# Fitting a nanobody to an acidic surface of IscX

A surface crowded with carboxylates poses a chemical problem for any binder. Aspartate and glutamate are well hydrated, and a protein that covers them must replace the displaced water with suitable contacts of its own. The site examined here, on the Fe-S cluster assembly protein IscX from Thiofilum, was such a surface, with a few nonpolar side chains scattered among many acidic ones.

Target sequence: MGLKCRDKQDIAIELDEAHPELNPASIKNAQLRSLVLELDDFEDEPEKLTDKALEAIRKVWLDERGML

Starting nanobody (VHH): QVQLQESGGGLVQAGGSLRLSCAASGRSTGNYTMGWYRQAPGKERELVATINGGGSTNYADSVRGRFTIARDNAKNTVYLQMNSLNPEDTAVYYCNAGRQASKTLKVYDYWGQGTQVTVSS

Here is the predicted structure of the unmutated complex.
């Protein structure tokens, strides 16, 4: 069962576990997009990772990191 | 990488109290469910207490009313206050930090090395 762009909390958990050293607030959207596409579980169309979707993912990732 | 280090264990007489601490490092654990588990000689490891990211707690029936779990996210530390100890509380106490992805059901667990609590009669 693959992750879709709408699965923002699971994406954020996997980003947070894979990249404990990265600060979600300082990562540019281009890098964030690449990180999401590199998740083994991510199985959605890359074009759905719009700037709006990426900002939503960043916000949830900040929350998962305890930074909100 | 979450690293957990327990402290505060030791020898105490029945009826006494101890406070265990679990310091987390490597990253913030505020959104993890933190927990204390214990394992007595010859027994299975058992849940003692948990506290989730929102502050909700859960306790094993055997410790309810005697033990209190609390977390201090600013110090990235979780505590177990153990009161009215009896010899059956003797065990190695382990700290755990866990989270589970809701769709993939992946579980991420981190464990400390444990701290010995010995309650003499």
């Amino acid at each position: 069962m693959g992750l879709k762009c709408r699965d923002k909390q699971d994406i954020a958990i996997e980003l947070d576990e894979a990249h404990p050293e990265l600060n979600p607030a300082s990562i540019k959207n281009a890098q964030l997009r690449s990180l999401v596409l590199e998740l083994d579980d991510f199985e959605d169309e890359p074009e759905k990772l719009t700037d709006k979707a990426l900002e939503a993912i960043r916000k949830v990732w900040l929350d998962e990191r305890g930074m909100l | 990488q979450v690293q957990l280090q327990e402290s505060g264990g030791g020898l105490v007489q029945a009826g006494g109290s101890l406070r265990l601490s679990c310091a987390a490092s490597g990253r913030s654990t505020g959104n993890y469910t933190m927990g204390w588990y214990r394992q007595a000689p010859g027994k299975e490891r058992e849940l003692v207490a948990t506290i989730n990211g929102g502050g909700s707690t859960n306790y094993a029936d055997s410790v309810r009313g005697r033990f209190t779990i609390a977390r201090d996210n600013a110090k990235n530390t979780v505590y177990l206050q153990m009161n009215s100890l009896n010899p059956e509380d003797t065990a190695v106490y382990y700290c755990n930090a866990g989270r589970q992805a809701s769709k993939t059901l992946k579980v991420y667990d981190y464990w400390g090395q444990g701290t010995q609590v010995t309650v003499s009669s």

All structures and binding outcomes described here were computed, not measured. Residues were numbered sequentially along each chain, without an antibody numbering scheme. At each step a script mutated the parent sequence, meaning the best design so far, and the variant was compared with that parent.

In the starting model, the binder's third complementarity-determining region (CDR3) supplied most of the contacts. It lay against a target helix bearing Asp10, Ile13, Glu14 and Glu17, and also reached target Leu3, Asp7, Asp41 and Glu64. From CDR1, binder Arg27 formed a salt bridge with target Asp16.

## The CDR3 tyrosines beside target Glu17

The first step, p.Tyr110Asn, left the modelled interaction about as strong as before. Binder Tyr110, at the end of CDR3, had packed against target Glu17 and hydrogen-bonded to it, whereas asparagine made no steady contact. Elsewhere, binder Arg99 gained packing against target Asp16, and binder Lys106 lost its salt bridge to target Glu14. The tyrosine's contacts appeared dispensable, but the parent sequence was kept.

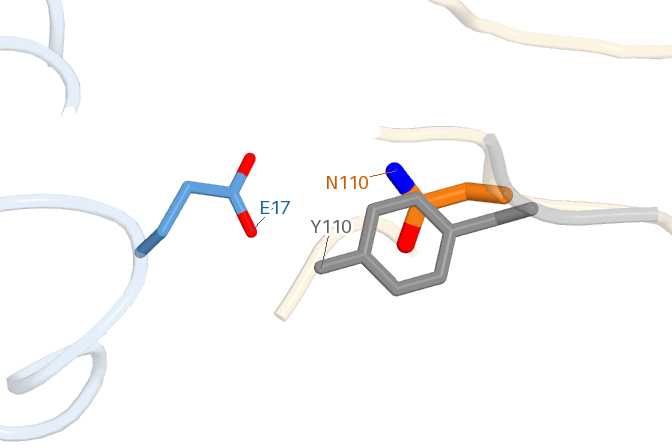
The p.Tyr110Asn mutation beside target Glu17, with the old side chain in gray, the new one in orange and the target in blue. Throughout, dashed lines are the polar contacts of just the one model drawn; the discussion ignores those that don't recur across predictions.

With p.Tyr108Leu, the modelled interaction became weaker, and the mutation was discarded. The ring of binder Tyr108 had rested on target Ile13 and Glu17, but the leucine variant could not be placed reliably on the target. Hydrophobicity alone was probably insufficient here, since leucine lacks both the flat ring and the hydroxyl.

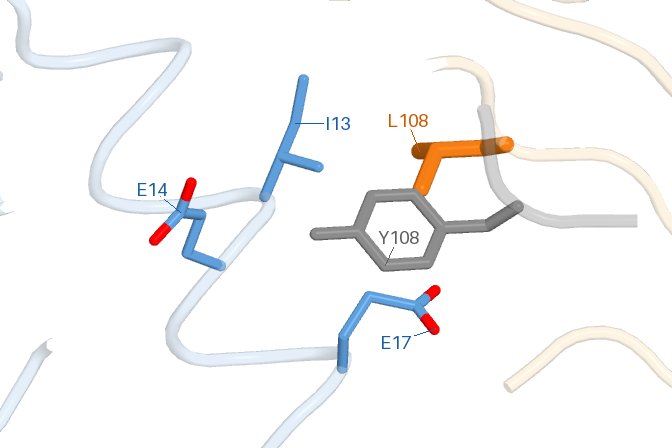
The p.Tyr108Leu mutation with target Ile13, Glu14 and Glu17.

## The middle of CDR3 and the target's amino terminus

The variant p.Thr104Ile scored above the parent sequence and replaced it. Binder Thr104 had packed against target Leu3 and Asp41, and isoleucine kept both contacts while extending to target Glu14. Nearby, binder Ala101 and Lys103 settled against target Asp10, although Lys103 left target Leu3. A larger, wholly nonpolar side chain plausibly made a better neighbour for that leucine.

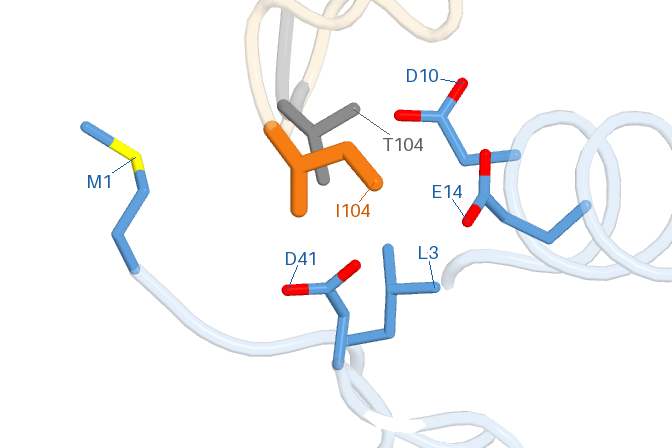
The p.Thr104Ile mutation among target Met1, Leu3, Asp10, Glu14 and Asp41.

Next, p.Lys103Asp made the modelled interaction far weaker. Binder Lys103 had lain against target Asp7 and Asp10, with its backbone hydrogen-bonded to the latter. The variant had no dependable binding geometry and was dropped. Repulsion was the likely cause, because the mutation introduced a carboxylate beside these aspartates.

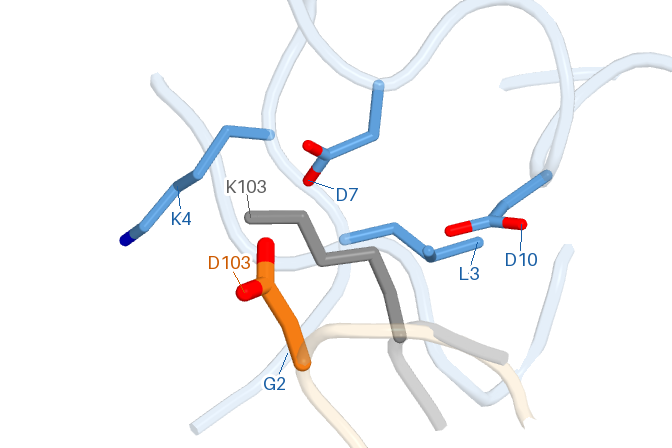
The p.Lys103Asp mutation near target Gly2, Leu3, Lys4, Asp7 and Asp10.

At the adjacent position, p.Ser102Gly scored far below the parent sequence. Binder Ser102 had hydrogen-bonded to target Asp10 through its backbone, which glycine could in principle also do, yet no convincing complex emerged. Glycine's flexibility may have unsettled the loop conformation that presented this bond. Serine was retained.

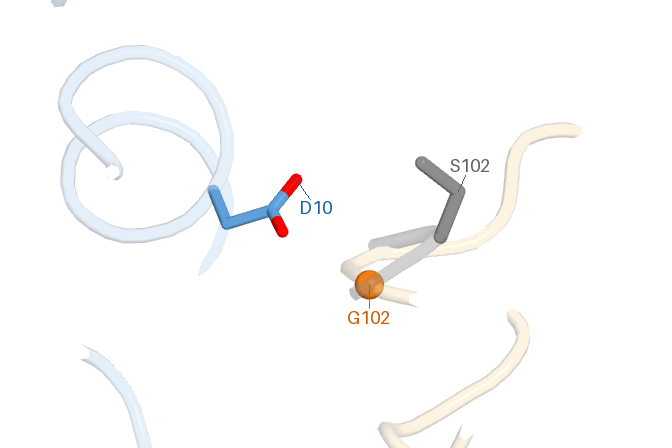
The p.Ser102Gly mutation beside target Asp10.

## CDR3 along the acidic helix

The mutation p.Tyr110Arg scored about level with the parent sequence and was not adopted. A salt bridge to target Glu17 replaced the tyrosine's hydrogen bond and packing, while CDR1 gained some contacts and lost others. With tyrosine, asparagine and arginine all tolerated, binder position 110 seemed to contribute little.

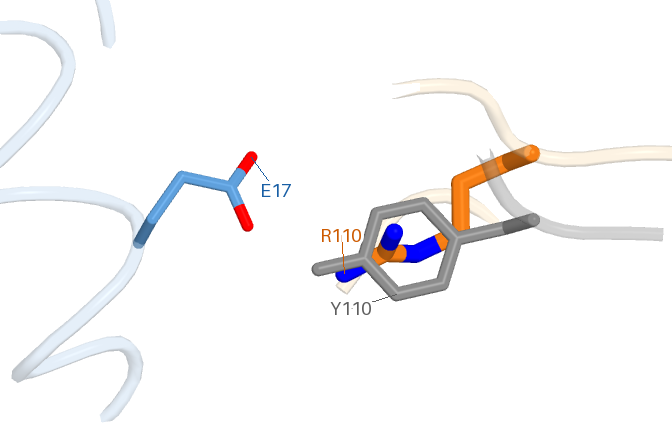
The p.Tyr110Arg mutation beside target Glu17.

After p.Ile104Val, the modelled interaction was essentially unchanged, and isoleucine stayed. Valine still touched target Leu3 and Asp41 but no longer reached target Glu14, which also lost its bonds to binder Lys106 and Tyr108. Because valine is close to threonine in size, this suggested that the earlier gain owed more to nonpolar character than to reach.

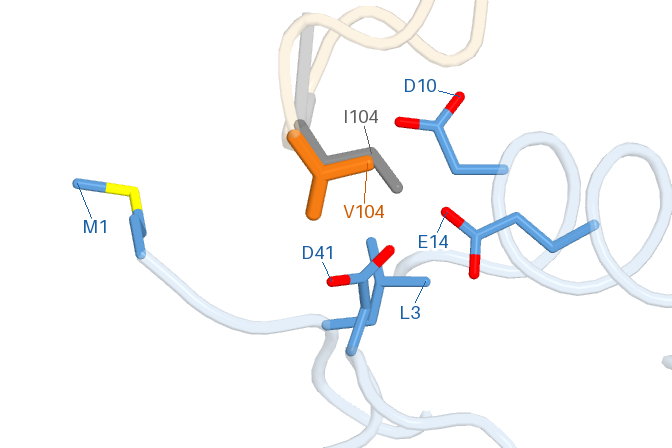
The p.Ile104Val mutation among target Met1, Leu3, Asp10, Glu14 and Asp41.

Introducing p.Ala101Asp weakened the modelled interaction, so the parent sequence stood. Binder Ala101 had sat against target Asp10, and the variant's position on the target was uncertain. An aspartate there would probably have been repelled by both Asp10 and Glu14 of the target.

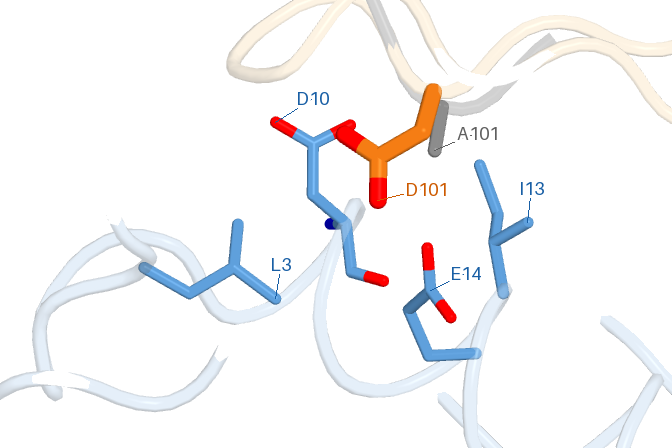
The p.Ala101Asp mutation with target Leu3, Asp10, Ile13 and Glu14.

The following step, p.Gln100Arg, made no appreciable difference to the modelled interaction and was not carried forward. Glutamine and arginine at binder position 100 both merely grazed target Ile13. Extra positive charge apparently offered little without an acidic partner in reach.

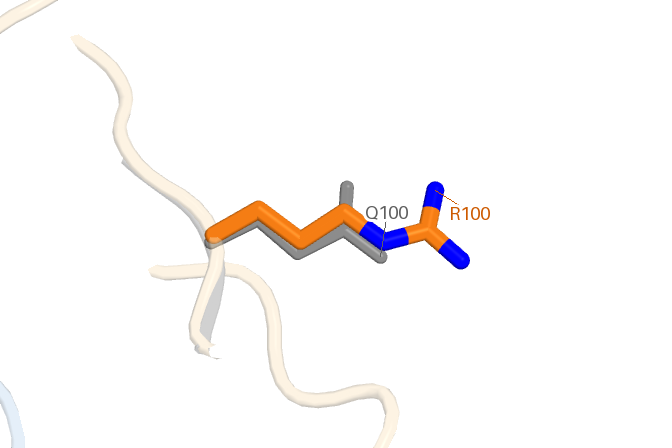
The p.Gln100Arg mutation, with no target residue close enough to be drawn.

The variant p.Tyr108Lys scored far below the parent sequence and was rejected. In this parent, binder Tyr108 had packed against target Ile13 and Glu17 and hydrogen-bonded to target Glu14. With lysine, the model found no reliable arrangement. A complementary charge on a flexible chain seemed a poor substitute for the phenol ring.

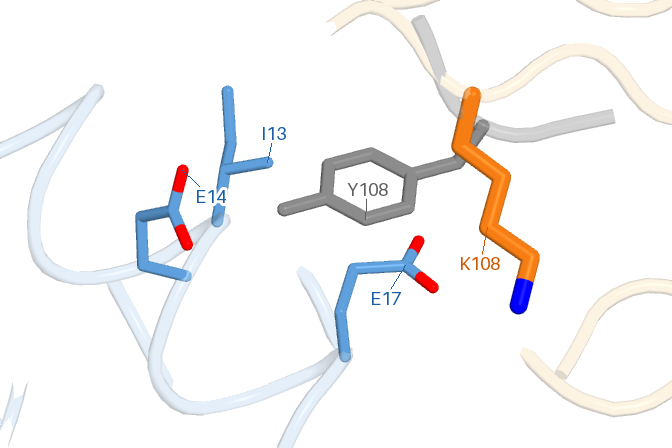
The p.Tyr108Lys mutation with target Ile13, Glu14 and Glu17.

When p.Ala101Arg, p.Ser102Glu and p.Tyr108Leu were combined, the modelled interaction grew far weaker, and none was kept. Binder Ala101 and Ser102 had both contacted target Asp10, while binder Tyr108 had engaged the helix further along. The variant could not be positioned with confidence. Leucine had already been unfavorable alone, and the new glutamate may have been repelled by target Asp10, but the individual effects could not be separated.

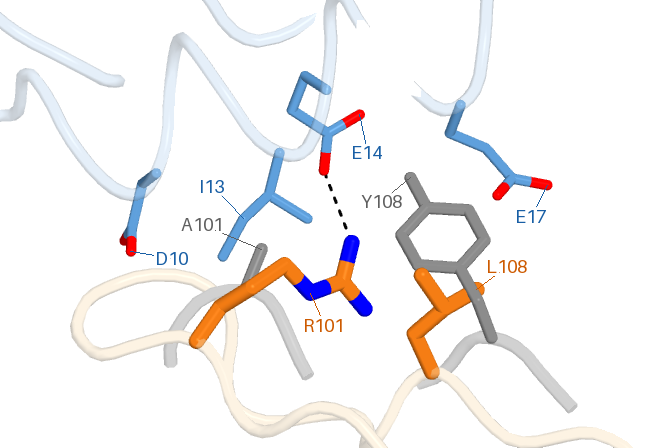
The p.Ala101Arg and p.Tyr108Leu mutations with target Asp10, Ile13, Glu14 and Glu17.

With p.Ala101Val, the modelled interaction became stronger, and this variant became the parent sequence. Where alanine had touched only target Asp10, valine packed against target Leu3, Asp10, Ile13 and Glu14. Its neighbours adjusted, with binder Lys103 and Ile104 gaining contacts to target Gly2 and giving up packing against target Asp10 and Glu14, respectively. The branched side chain probably filled space against the helix without the charge that aspartate had brought.

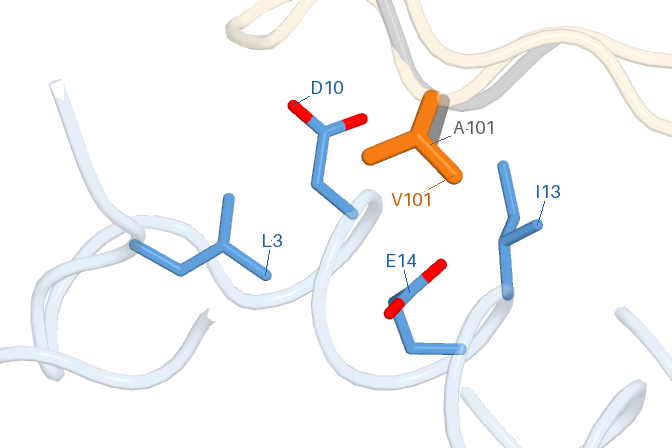
The p.Ala101Val mutation with target Leu3, Asp10, Ile13 and Glu14.

Applied to the new parent sequence, p.Tyr108Lys again scored far below it and was discarded. The tyrosine had been hydrogen-bonded to target Glu14 and packed against target Glu17, whereas the lysine variant had no well-defined placement. Valine at binder position 101 had evidently not relaxed the requirement here.

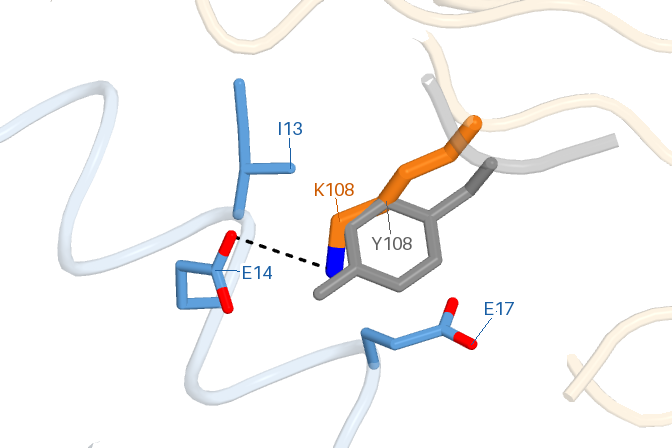
The p.Tyr108Lys mutation beside target Ile13, Glu14 and Glu17.

## CDR1 and CDR3 across the site

Together, p.Asn31Asp, p.Tyr32Gln and p.Val101Tyr left the modelled interaction far weaker and were set aside. In CDR1, binder Asn31 had hydrogen-bonded to the backbone of target Asp63 and Glu64, and binder Tyr32 to target Glu17. No trustworthy complex was obtained for the variant. Tyrosine may have been too bulky for the space that binder Val101 had occupied against the helix, although the CDR1 mutations could also have contributed.

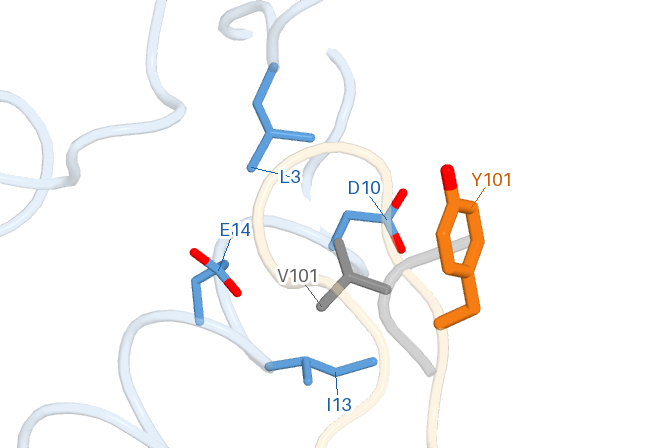
The p.Val101Tyr mutation with target Leu3, Asp10, Ile13 and Glu14, shown with the variant laid onto the earlier design's pose.

The charge reversal p.Lys106Glu scored far below the parent sequence. In CDR3, binder Lys106 had formed salt bridges with target Glu14 on the helix and target Asp41 in a loop. Glutamate would presumably have repelled both, and the variant lacked a credible binding mode. Lysine therefore remained.

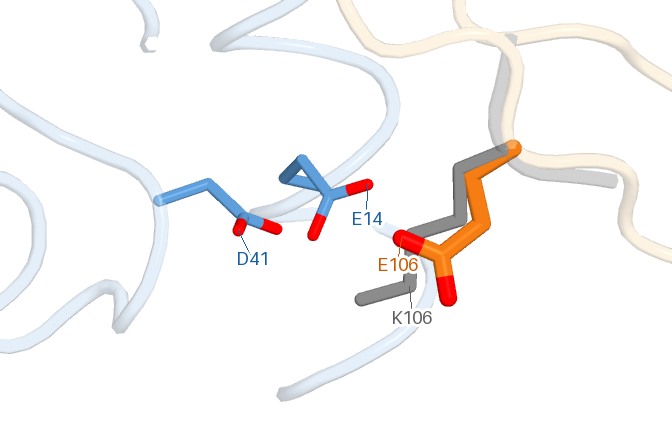
The p.Lys106Glu mutation with target Glu14 and Asp41.

The modelled interaction of p.Tyr108Arg was far weaker than that of the parent sequence, which was retained. The tyrosine's contacts with target Glu14 and Glu17 gave way to an uncertain placement of the whole binder. Arginine offers a flat group and hydrogen-bond donors, yet like leucine and lysine it fell short, which pointed to a need for tyrosine's particular shape and chemistry.

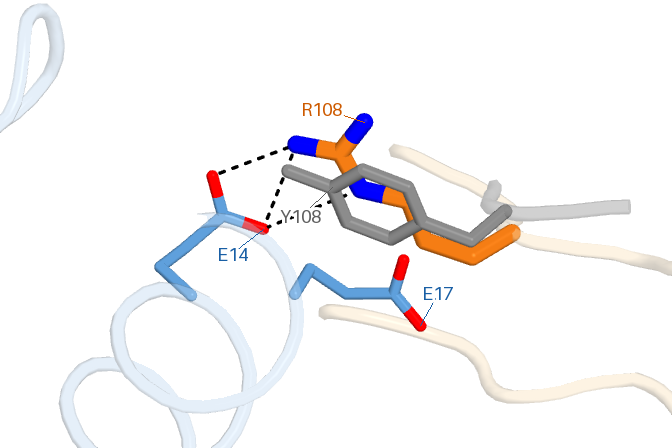
The p.Tyr108Arg mutation with target Glu14 and Glu17.

A variant carrying p.Gly30Lys, p.Gln100Arg and p.Leu105Gly scored above the parent sequence, and all three mutations were carried forward. Binder Gly30 had made no lasting contact, but lysine packed against target Asp63 and formed a salt bridge with it. Binder Arg100 only brushed target Ile13, and binder position 105 had no steady contact before or after. Within CDR1, Arg27 gained a salt bridge to target Glu17, while Asn31 lost its bonds to the target backbone. Lys30 was the most plausible source of the gain, particularly as p.Gln100Arg alone had changed little, but no variant isolated it.

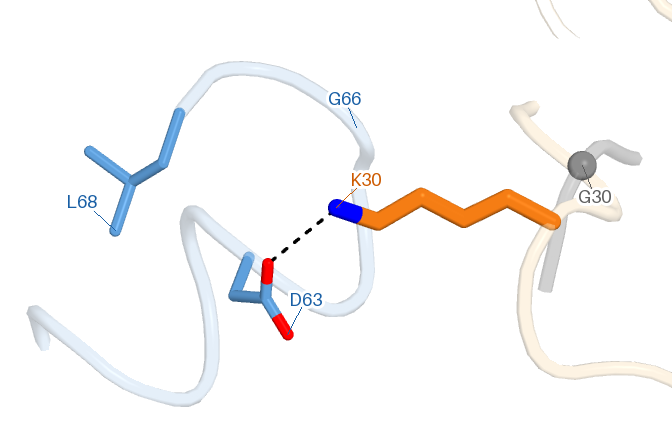
The p.Gly30Lys mutation with target Asp63, Gly66 and Leu68.

The combination of p.Lys30Asn, p.Val101His and p.Ile104His made the modelled interaction far weaker and was not kept. Asparagine lost the lysine's hold on target Asp63. Binder His101 preserved valine's packing partners and added a hydrogen bond to target Glu14. Binder His104 exchanged target Gly2 and Asp41 for Met1, Leu3, Asp7 and Asp10, hydrogen-bonding to Asp7. The lost salt bridge or the cost of burying polar rings may have outweighed these new contacts, though no single mutation could be blamed.

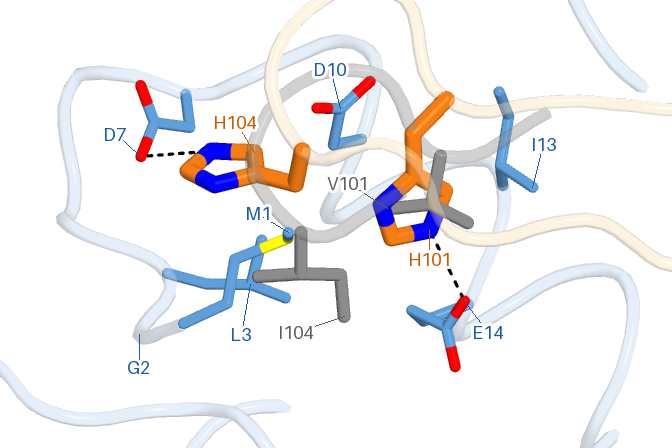
The p.Ile104His and p.Val101His mutations among target Met1, Gly2, Leu3, Asp7, Asp10, Ile13 and Glu14.

With p.Tyr32Asp, the modelled interaction became far stronger, and the variant was adopted. Binder Tyr32 had hydrogen-bonded to target Glu17, whereas aspartate had no steady partner. Around it, binder Arg27 gave up salt bridges to target Asp16 and Glu17 and packed against target Arg65, and binder Lys30 lost its packing against target Asp63 but kept the salt bridge. Binder Ser28 formed a hydrogen bond with target Glu64, backbone to backbone, and the backbone of framework Gln1 bonded to target Glu17. Removing the ring may have let CDR1 settle differently, but the contacts did not clearly explain so large a gain.

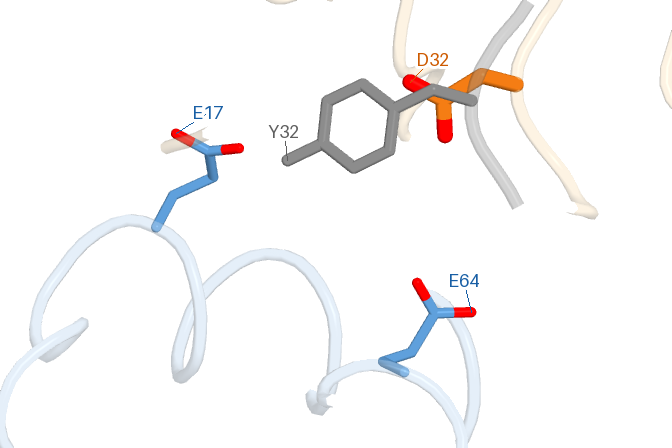
The p.Tyr32Asp mutation with target Glu17 and Glu64.

## The interface as a whole

This last variant was the best design overall, scoring far above the starting nanobody with a confidently predicted interface. It carried p.Gly30Lys, p.Tyr32Asp, p.Gln100Arg, p.Ala101Val, p.Thr104Ile and p.Leu105Gly.

Final sequence: QVQLQESGGGLVQAGGSLRLSCAASGRSTKNDTMGWYRQAPGKERELVATINGGGSTNYADSVRGRFTIARDNAKNTVYLQMNSLNPEDTAVYYCNAGRRVSKIGKVYDYWGQGTQVTVSS

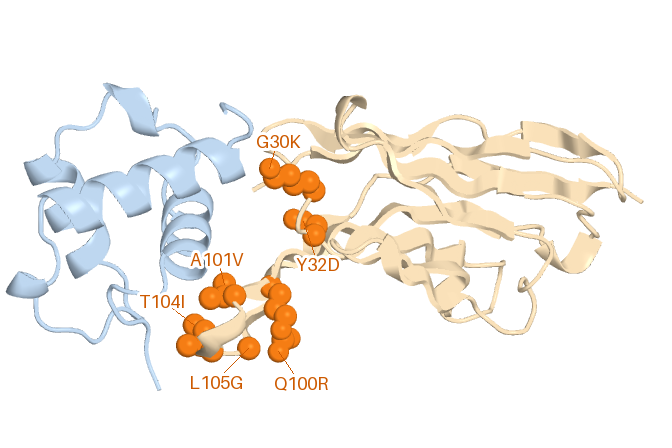
The whole final complex, with the target in pale blue, the binder in pale orange and the side chains that differ from the start as orange spheres.

The predictions favored a binder whose CDR3 carried the interface and set positive charges directly against target carboxylates: binder Lys103 at target Asp7, and binder Lys106 between target Glu14 and Asp41. Binder Arg99 bridged target Asp16, Glu17 and Glu64, although it was never mutated. Binder Lys30 extended this pattern to target Asp63, on the evidence of combined mutations only.

Among these charges, the models preferred particular shapes on the binder: valine at 101 against the helix, isoleucine or valine at 104, serine over glycine at 102, and tyrosine at 108 beside target Glu14 and Glu17. Binder positions 100 and 110 tolerated the replacements tried.

The predictions argued against acidic side chains at binder positions 101, 103 and 106, against trading Tyr108 for leucine or a positive charge and, less certainly, against bulky polar rings at 101 and 104. They did not disfavor negative charge everywhere, since aspartate was much preferred to tyrosine at binder position 32, where it made no steady contact with the target.